# Nanobody design against a DUF5619 domain-containing protein

Target, a DUF5619 domain-containing protein from Pseudomonadota: MKIHRIASTGTAPDFDAALKRASAVADGQLGENMLLSWYDRERDLESPAHASECHVGCPTRGYWDYALNRGGALAVDFDDGRFVFCFRPLGDFAPPQ

Starting nanobody, numbered sequentially along the chain: EVQLVESGGGLVQPGGSLTLSCAASGFTVSNYQMAWYRQAPGKKRELVAGILLLDIKSYADSVKGRFTISRDNAKNSVYLQMNSLRAEDTAVYYCAADLWDPRRGTYEEYWGQGTLVTVSS

Predicted complex (target, then binder):
């Protein structure tokens, strides 16, 4: 998955503002796309709604693995993992694997 | 046992509206991602709408502004409100869920049987 990193240069966005920016990045980079997964470090929440067993010694969290297994092509990462949004392109893609 | 049962499909005229329902059992819809897919004759099955945690919603461009996904946690159900229907929306619509399997460390897909929507004059 390609990672597009965004660093705050003033007032950091909240989750909703970050999602809007991430969606705009995905529109520009993927064209037609759909949000697959997200992570909010401050609330320790992720979608799909499942805590990763990978808190220690594991390579990735559930939201990341979910997106990879569903054709995720882009992750938009705010402030080094404060918020992460994973997107897939639409069009000729098959249903999730 | 996990089950997804779609309903609400039918015949509707162009410009009309339909509400599809997906009744879930064996899991709680508020804890998982739910999605609607559709498959038109001779076409690939395509993702139409998704609803993520905190009711974060996503739509295919072809349905934005016309379709709305929602869920009712008290009824353990997911809905697809379809407005301004077009002939191109004719398809079998499927409800889907990705449930976490801790033994395998992956999400497993579950699908309903589908409900037919026909948009025709």
């Amino acid at each position: 998955m390609k990672i597009h990193r965004i660093a705050s240069t003033g007032t950091a966005p909240d989750f909703d503002a970050a999602l809007k920016r991430a969606s705009a990045v995905a529109d520009g980079q993927l064209g037609e796309n759909m949000l697959l997964s997200w992570y909010d470090r401050e609330r320790d929440l992720e979608s799909p709604a499942h805590a990763s067993e990978c808190h220690v010694g594991c390579p990735t969290r559930g939201y990341w693995d979910y997106a990879l297994n569903r054709g995720g092509a882009l992750a938009v990462d705010f402030d080094d993992g404060r918020f992460v949004f994973c997107f897939r392109p639409l069009g000729d893609f098959a249903p999730p694997q | 046992e996990v089950q997804l049962v779609e309903s609400g499909g039918g015949l509707v005229q162009p410009g009309g509206s339909l509400t599809l329902s997906c009744a879930a059992s064996g899991f709680t819809v508020s804890n998982y991602q739910m999605a609607w897919y559709r498959q038109a004759p001779g076409k690939k099955r395509e993702l139409v709408a998704g609803i993520l945690l905190l009711d974060i919603k996503s739509y295919a461009d072809s349905v934005k502004g016309r379709f709305t996904i929602s869920r009712d946690n008290a009824k353990n159900s997911v809905y697809l409100q379809m407005n301004s229907l077009r002939a191109e929306d004719t398809a079998v619509y499927y409800c889907a869920a990705d449930l976490w399997d801790p033994r395998r460390g992956t999400y497993e897909e579950y699908w309903g049987q589908g409900t037919l929507v026909t948009v025709s004059s």

All structures and binding effects here are computed predictions, not measurements.

## 1. Q33N+Y107F

With the starting nanobody as the parent sequence, Q33N+Y107F keeps predicted affinity near baseline. In CDR1, the shorter N33 retains hydrogen bonds to the target's L36 backbone and S47 but loses Y66. In CDR3, F107 still lies against target P48 and Y66. Keeping an amide and an aromatic ring may explain the tolerance. Neither swap is carried forward.

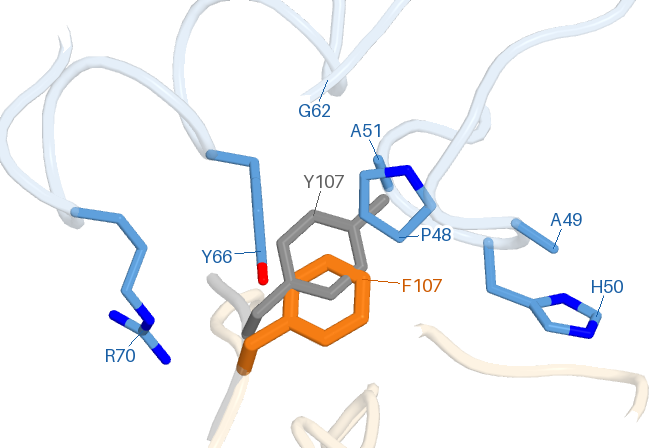
Y107F near target P48, Y66 and R70, with the old side chain gray, the new one orange and target residues blue. Only one of the repeated predictions is pictured each time, with dashes for its possible hydrogen bonds; the text goes by what most predictions agree on, which may be fewer bonds.

## 2. L52H+Y59N+W100R

L52H+Y59N+W100R, placed in the parent sequence, shifts predicted binding unfavorably. CDR2's L52 normally nestles against target L35, W38 and S47, Y59 grazes M34, and CDR3's W100 meets H50. The design has no reliable pose, but polar replacements may suit these largely nonpolar contacts poorly.

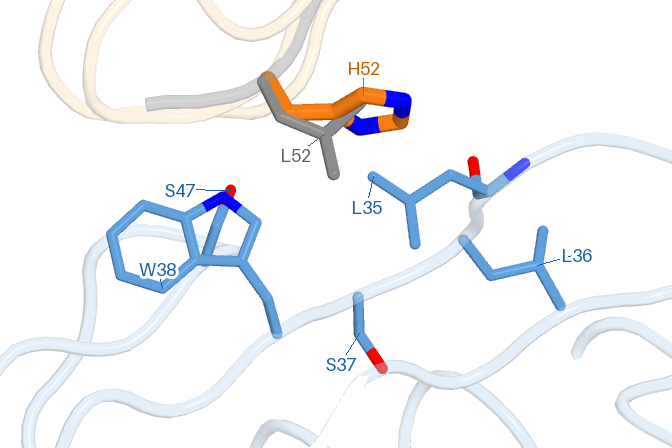
L52H overlaid on the parent pose, beside target L35, W38 and S47.

## 3. W100Q+P102H

W100Q+P102H makes predicted binding weaker. CDR3 gives up the indole resting on target loop residue H50, along with a proline that has no lasting target contact. Lost packing or a looser loop could be responsible, though the new contacts are uncertain.

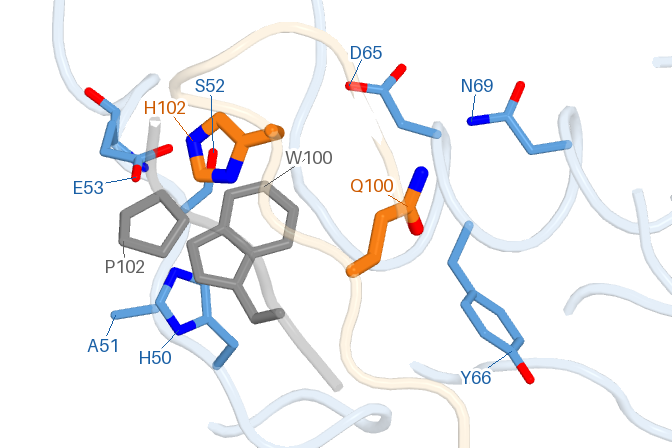
W100Q+P102H overlaid on the parent pose, near target H50 and A51.

## 4. N31E+L52R

Binding is modeled for N31E+L52R, and the pair hurts it. CDR1's N31 only brushes target A49, whereas L52 sits against hydrophobic L35 and W38. A charge on that patch is plausibly costly, but no dependable pose confirms this.

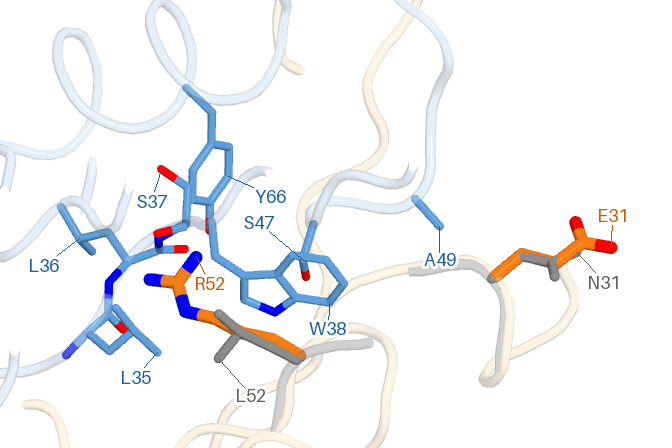
N31E+L52R on the parent pose, with target L35, W38 and A49.

## 5. P102Y+Y107H+E108D

Relative to the parent sequence, P102Y+Y107H+E108D lowers predicted affinity. Of these CDR3 residues, only Y107 has substantial contacts, covering target P48, H50 and Y66; E108 just reaches R70. A smaller, more polar histidine may cover that surface less well, although the design cannot be placed confidently.

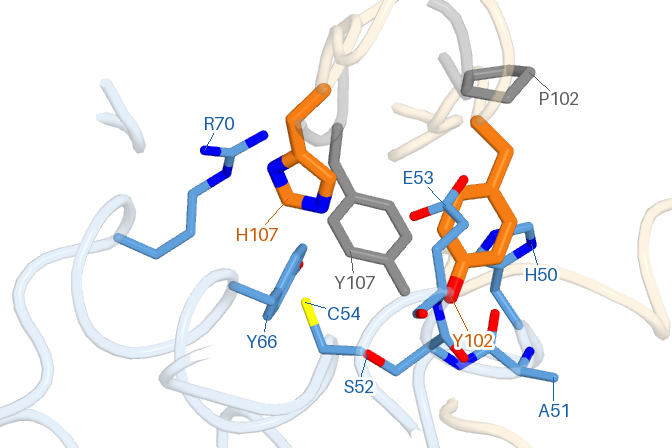
P102Y+Y107H superimposed on the parent pose, near target H50, Y66 and R70.

## 6. G50M+S58F

Introducing G50M+S58F moves computed binding in an unfavorable direction. Both small CDR2 residues face the target strand at M34, with G50 skimming it and S58 resting against it. Two bulky replacements may crowd the strand, though their contacts are unresolved. The parent sequence is still the starting nanobody.

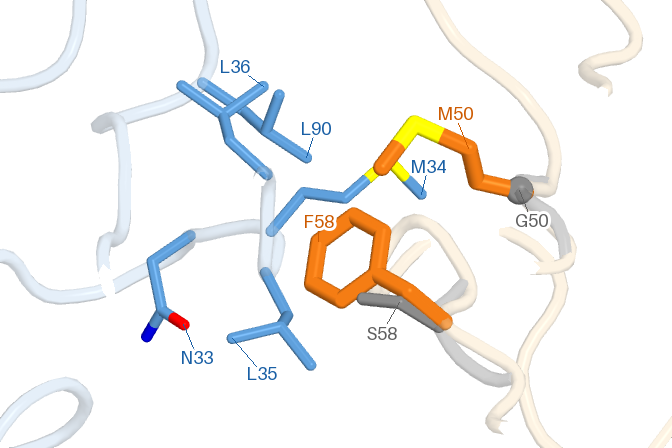
G50M+S58F on the parent pose, alongside target M34 and L35.

## 7. S58N+L99G+E108I

S58N+L99G+E108I makes predicted binding stronger. N58 keeps the contact with target M34, adds L35 and hydrogen-bonds to the L35 backbone, a natural partner for an amide. CDR3 positions 99 and 108 have little target contact before or after. Elsewhere, binder W100 gains A51, while L52 loses W38 and Y107 loses P48 and its backbone bond to R70.

The new strand bond is a plausible cause, but N58 is not tested alone. All three swaps enter the parent sequence.

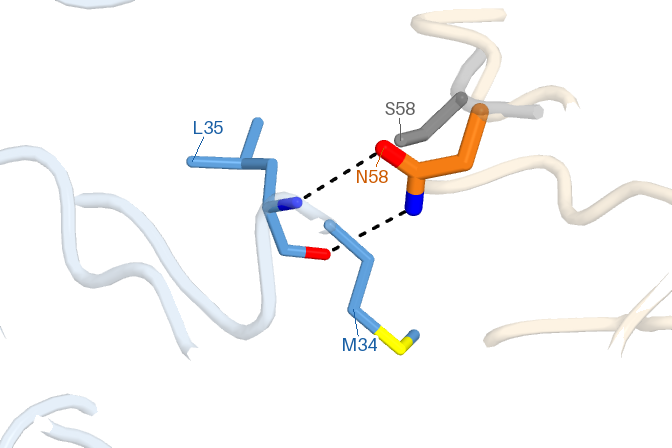
S58N beside target M34 and L35.

## 8. N31D+L52M

Evaluated next, N31D+L52M is predicted to help binding. Where L52 touches target L35 and S47, M52 spans L35, S37 and W38, suggesting that a longer, flexible nonpolar chain fits this strand better. D31, like N31, hardly reaches A49. Binder Y107 also gains packing with P48, H50 and G62, while Q33 loses its bond to Y66 and L53 its packing with S47. Both swaps are carried forward.

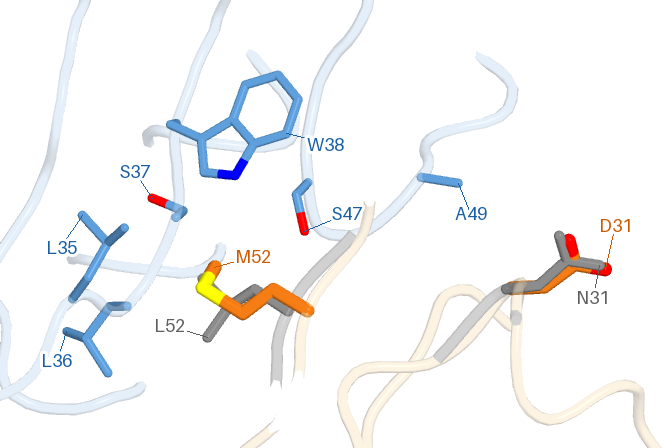
N31D+L52M with target L35, S37, W38 and A49.

## 9. Q33M+I56L+W100N

Against the updated parent sequence, Q33M+I56L+W100N sharply lowers predicted affinity. Methionine cannot reproduce Q33's hydrogen bonds to target L36 and S47. Leucine changes the shape CDR2 presents to F15, L19 and W38, and asparagine removes the ring against H50 and A51. Any of these could matter, and no reliable pose emerges.

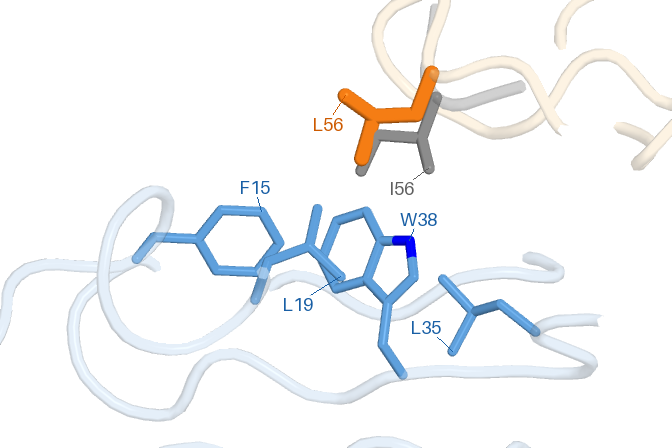
I56L overlaid on the parent pose, facing target F15, L19 and W38.

## 10. T28S+L53F+N58S

T28S+L53F+N58S, placed in the parent sequence, shifts modeled binding very unfavorably. CDR1's T28 has no persistent contact, so CDR2 is the likelier source. Phenylalanine may be too bulky where L53 meets target W38, and serine may not reach the L35 backbone. Both ideas are tentative without a trustworthy pose.

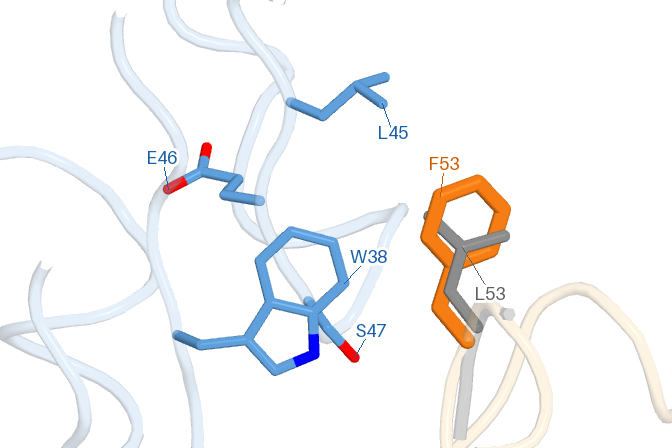
L53F near target W38, L45, E46 and S47.

## 11. M52V+D98W+E109Y

M52V+D98W+E109Y makes predicted binding much weaker. CDR3's D98 normally grips a target helix through a hydrogen bond to Y66 and a salt bridge to R70, which E109 only grazes. Tryptophan removes D98's charge and adds bulk, while valine shortens position 52's reach along the strand. Either could explain the drop, but the new geometry is uncertain.

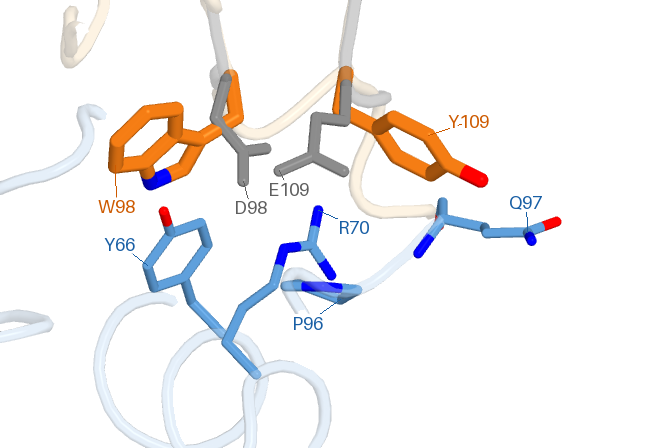
D98W+E109Y on the parent pose, near target Y66, R70 and P96.

## 12. Y107F+E109T

Binding is computed for Y107F+E109T, and the pair helps it. Position 107 gives up its hydrogen bond to the target's G62 backbone and its contacts with P48 and H50, settling against A51 and helix residues D65, Y66 and N69. T109 forms a hydrogen bond to R70 that glutamate does not. Y107F also appears in the neutral first design, so the benefit may depend on T109 or the changed background. Both swaps join the parent sequence.

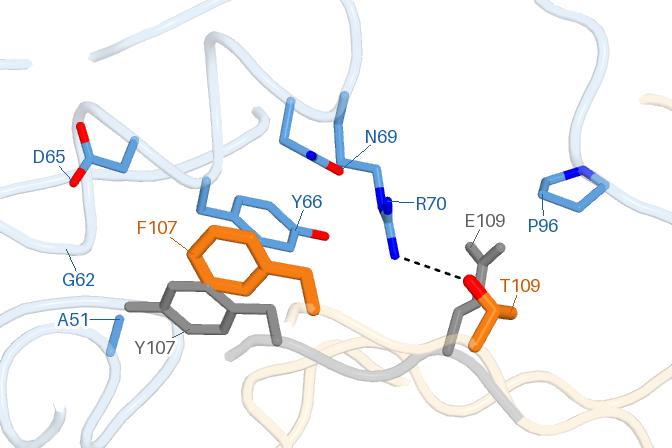
Y107F+E109T with target A51, D65, Y66, N69 and R70.

## 13. D31Q+Q33T+W100M

With this parent sequence as the baseline, D31Q+Q33T+W100M lowers expected affinity. T33 lacks glutamine's hydrogen bonds to target L36 and S47 and only brushes P48 and Y66, probably because it is too short. D31 now rests on target H50, a contact that fades with Q31. M100 preserves the contact with A51, which points toward the CDR1 swaps.

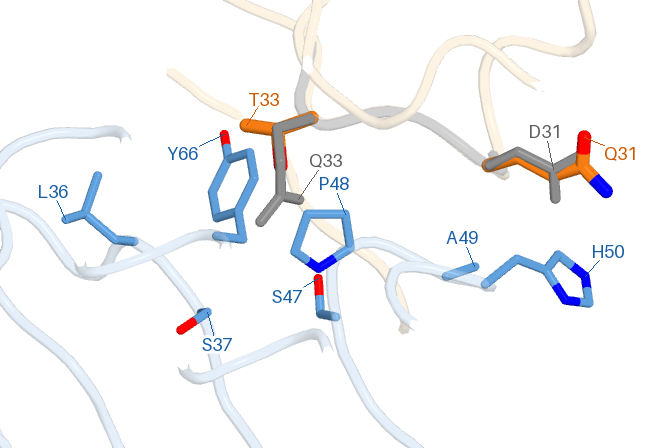
D31Q+Q33T near target L36, S47, H50 and Y66.

## 14. N58S+T109E

In the parent sequence, N58S+T109E produces a large unfavorable shift in predicted binding. Both swaps restore starting residues. S58 loses hold of target M34 and L35, including the backbone bond, and E109 loses the hydrogen bond to R70 despite its complementary charge. Framework residues Y37 and L47 also release target P95 and L90. This supports N58 and T109 together without separating their contributions.

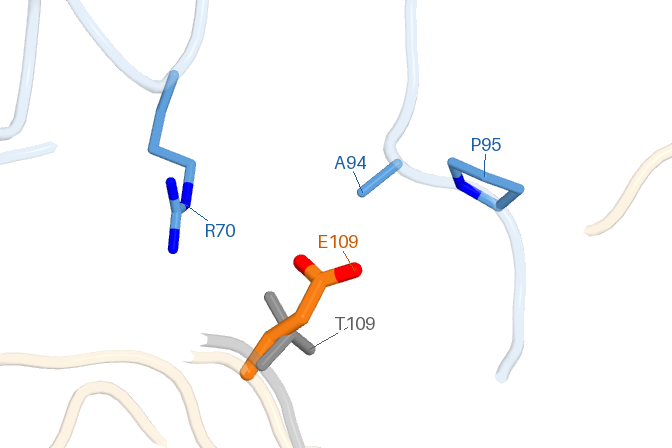
T109E beside target R70, A94 and P95.

## 15. G99Y+W100V+F107E

G99Y+W100V+F107E makes computed binding far weaker. E107 keeps target Y66 and hydrogen-bonds to N69 but loses A51 and D65. A carboxylate may be a poor substitute for a ring near acidic D65. Y99 finds no stable partner, V100 touches H50 and A51, and framework Y37 and R45 both lose target P95.

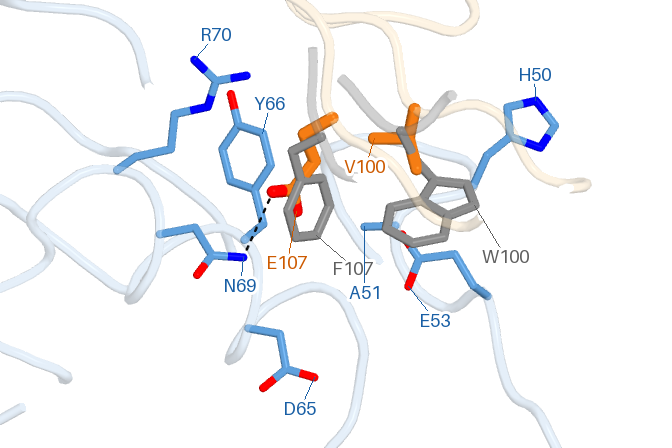
W100V+F107E with target H50, A51, D65, Y66 and N69.

## 16. Q33K+N58H

On evaluation, Q33K+N58H greatly hurts predicted binding. K33 bonds to the target backbone at L35 and L36 but loses S47 and P48. H58 keeps M34 while losing both packing and hydrogen bonding with L35. Lysine's extra backbone bond may not repay these losses or the cost of burying a charge.

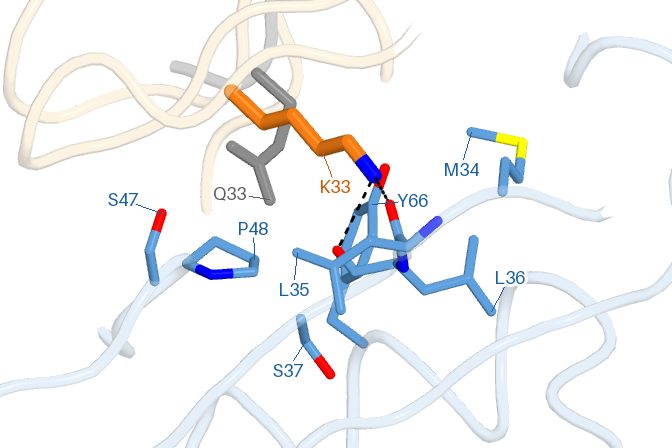
Q33K among target L35, L36, S47 and Y66.

## Overall best design

Design 12 is the best, with a confidently modeled interface and far better predicted binding than the start. It carries N31D+L52M+S58N+L99G+Y107F+E108I+E109T.

Final sequence: EVQLVESGGGLVQPGGSLTLSCAASGFTVSDYQMAWYRQAPGKKRELVAGIMLLDIKNYADSVKGRFTISRDNAKNSVYLQMNSLRAEDTAVYYCAADGWDPRRGTFITYWGQGTLVTVSS

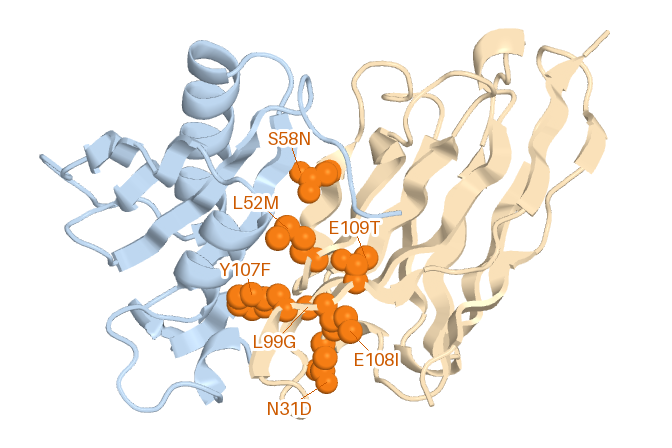
The final complex, with the target pale blue, the binder pale orange and side chains that differ from the start as orange spheres.

## What this target wants

Because every design combines swaps, preferences at single positions are inferences. Along the target's M34–W38 strand, the predictions favor neutral amides that reach the backbone: binder Q33 bonds to L36 as well as nearby S47, and N58 bonds to L35. Around target W38 they favor aliphatic side chains, supplied by binder M52, L53, L54 and I56, the last also covering F15 and L19.

At the target helix bearing Y66 and R70, the favored binder combination is acidic D98, aromatic F107 and small, hydrogen-bonding T109. Binder D31 and W100 meet the H50–A51 loop, while framework Y37, R45 and W111 gather around target P95.

The predictions disfavor designs with polar or charged residues at binder position 52, histidine or glutamate at 107, or bulky residues at 50, 58 and 98. Every design that gives up the amide at 33 or 58, or the tryptophan at 100, is also predicted to bind more weakly.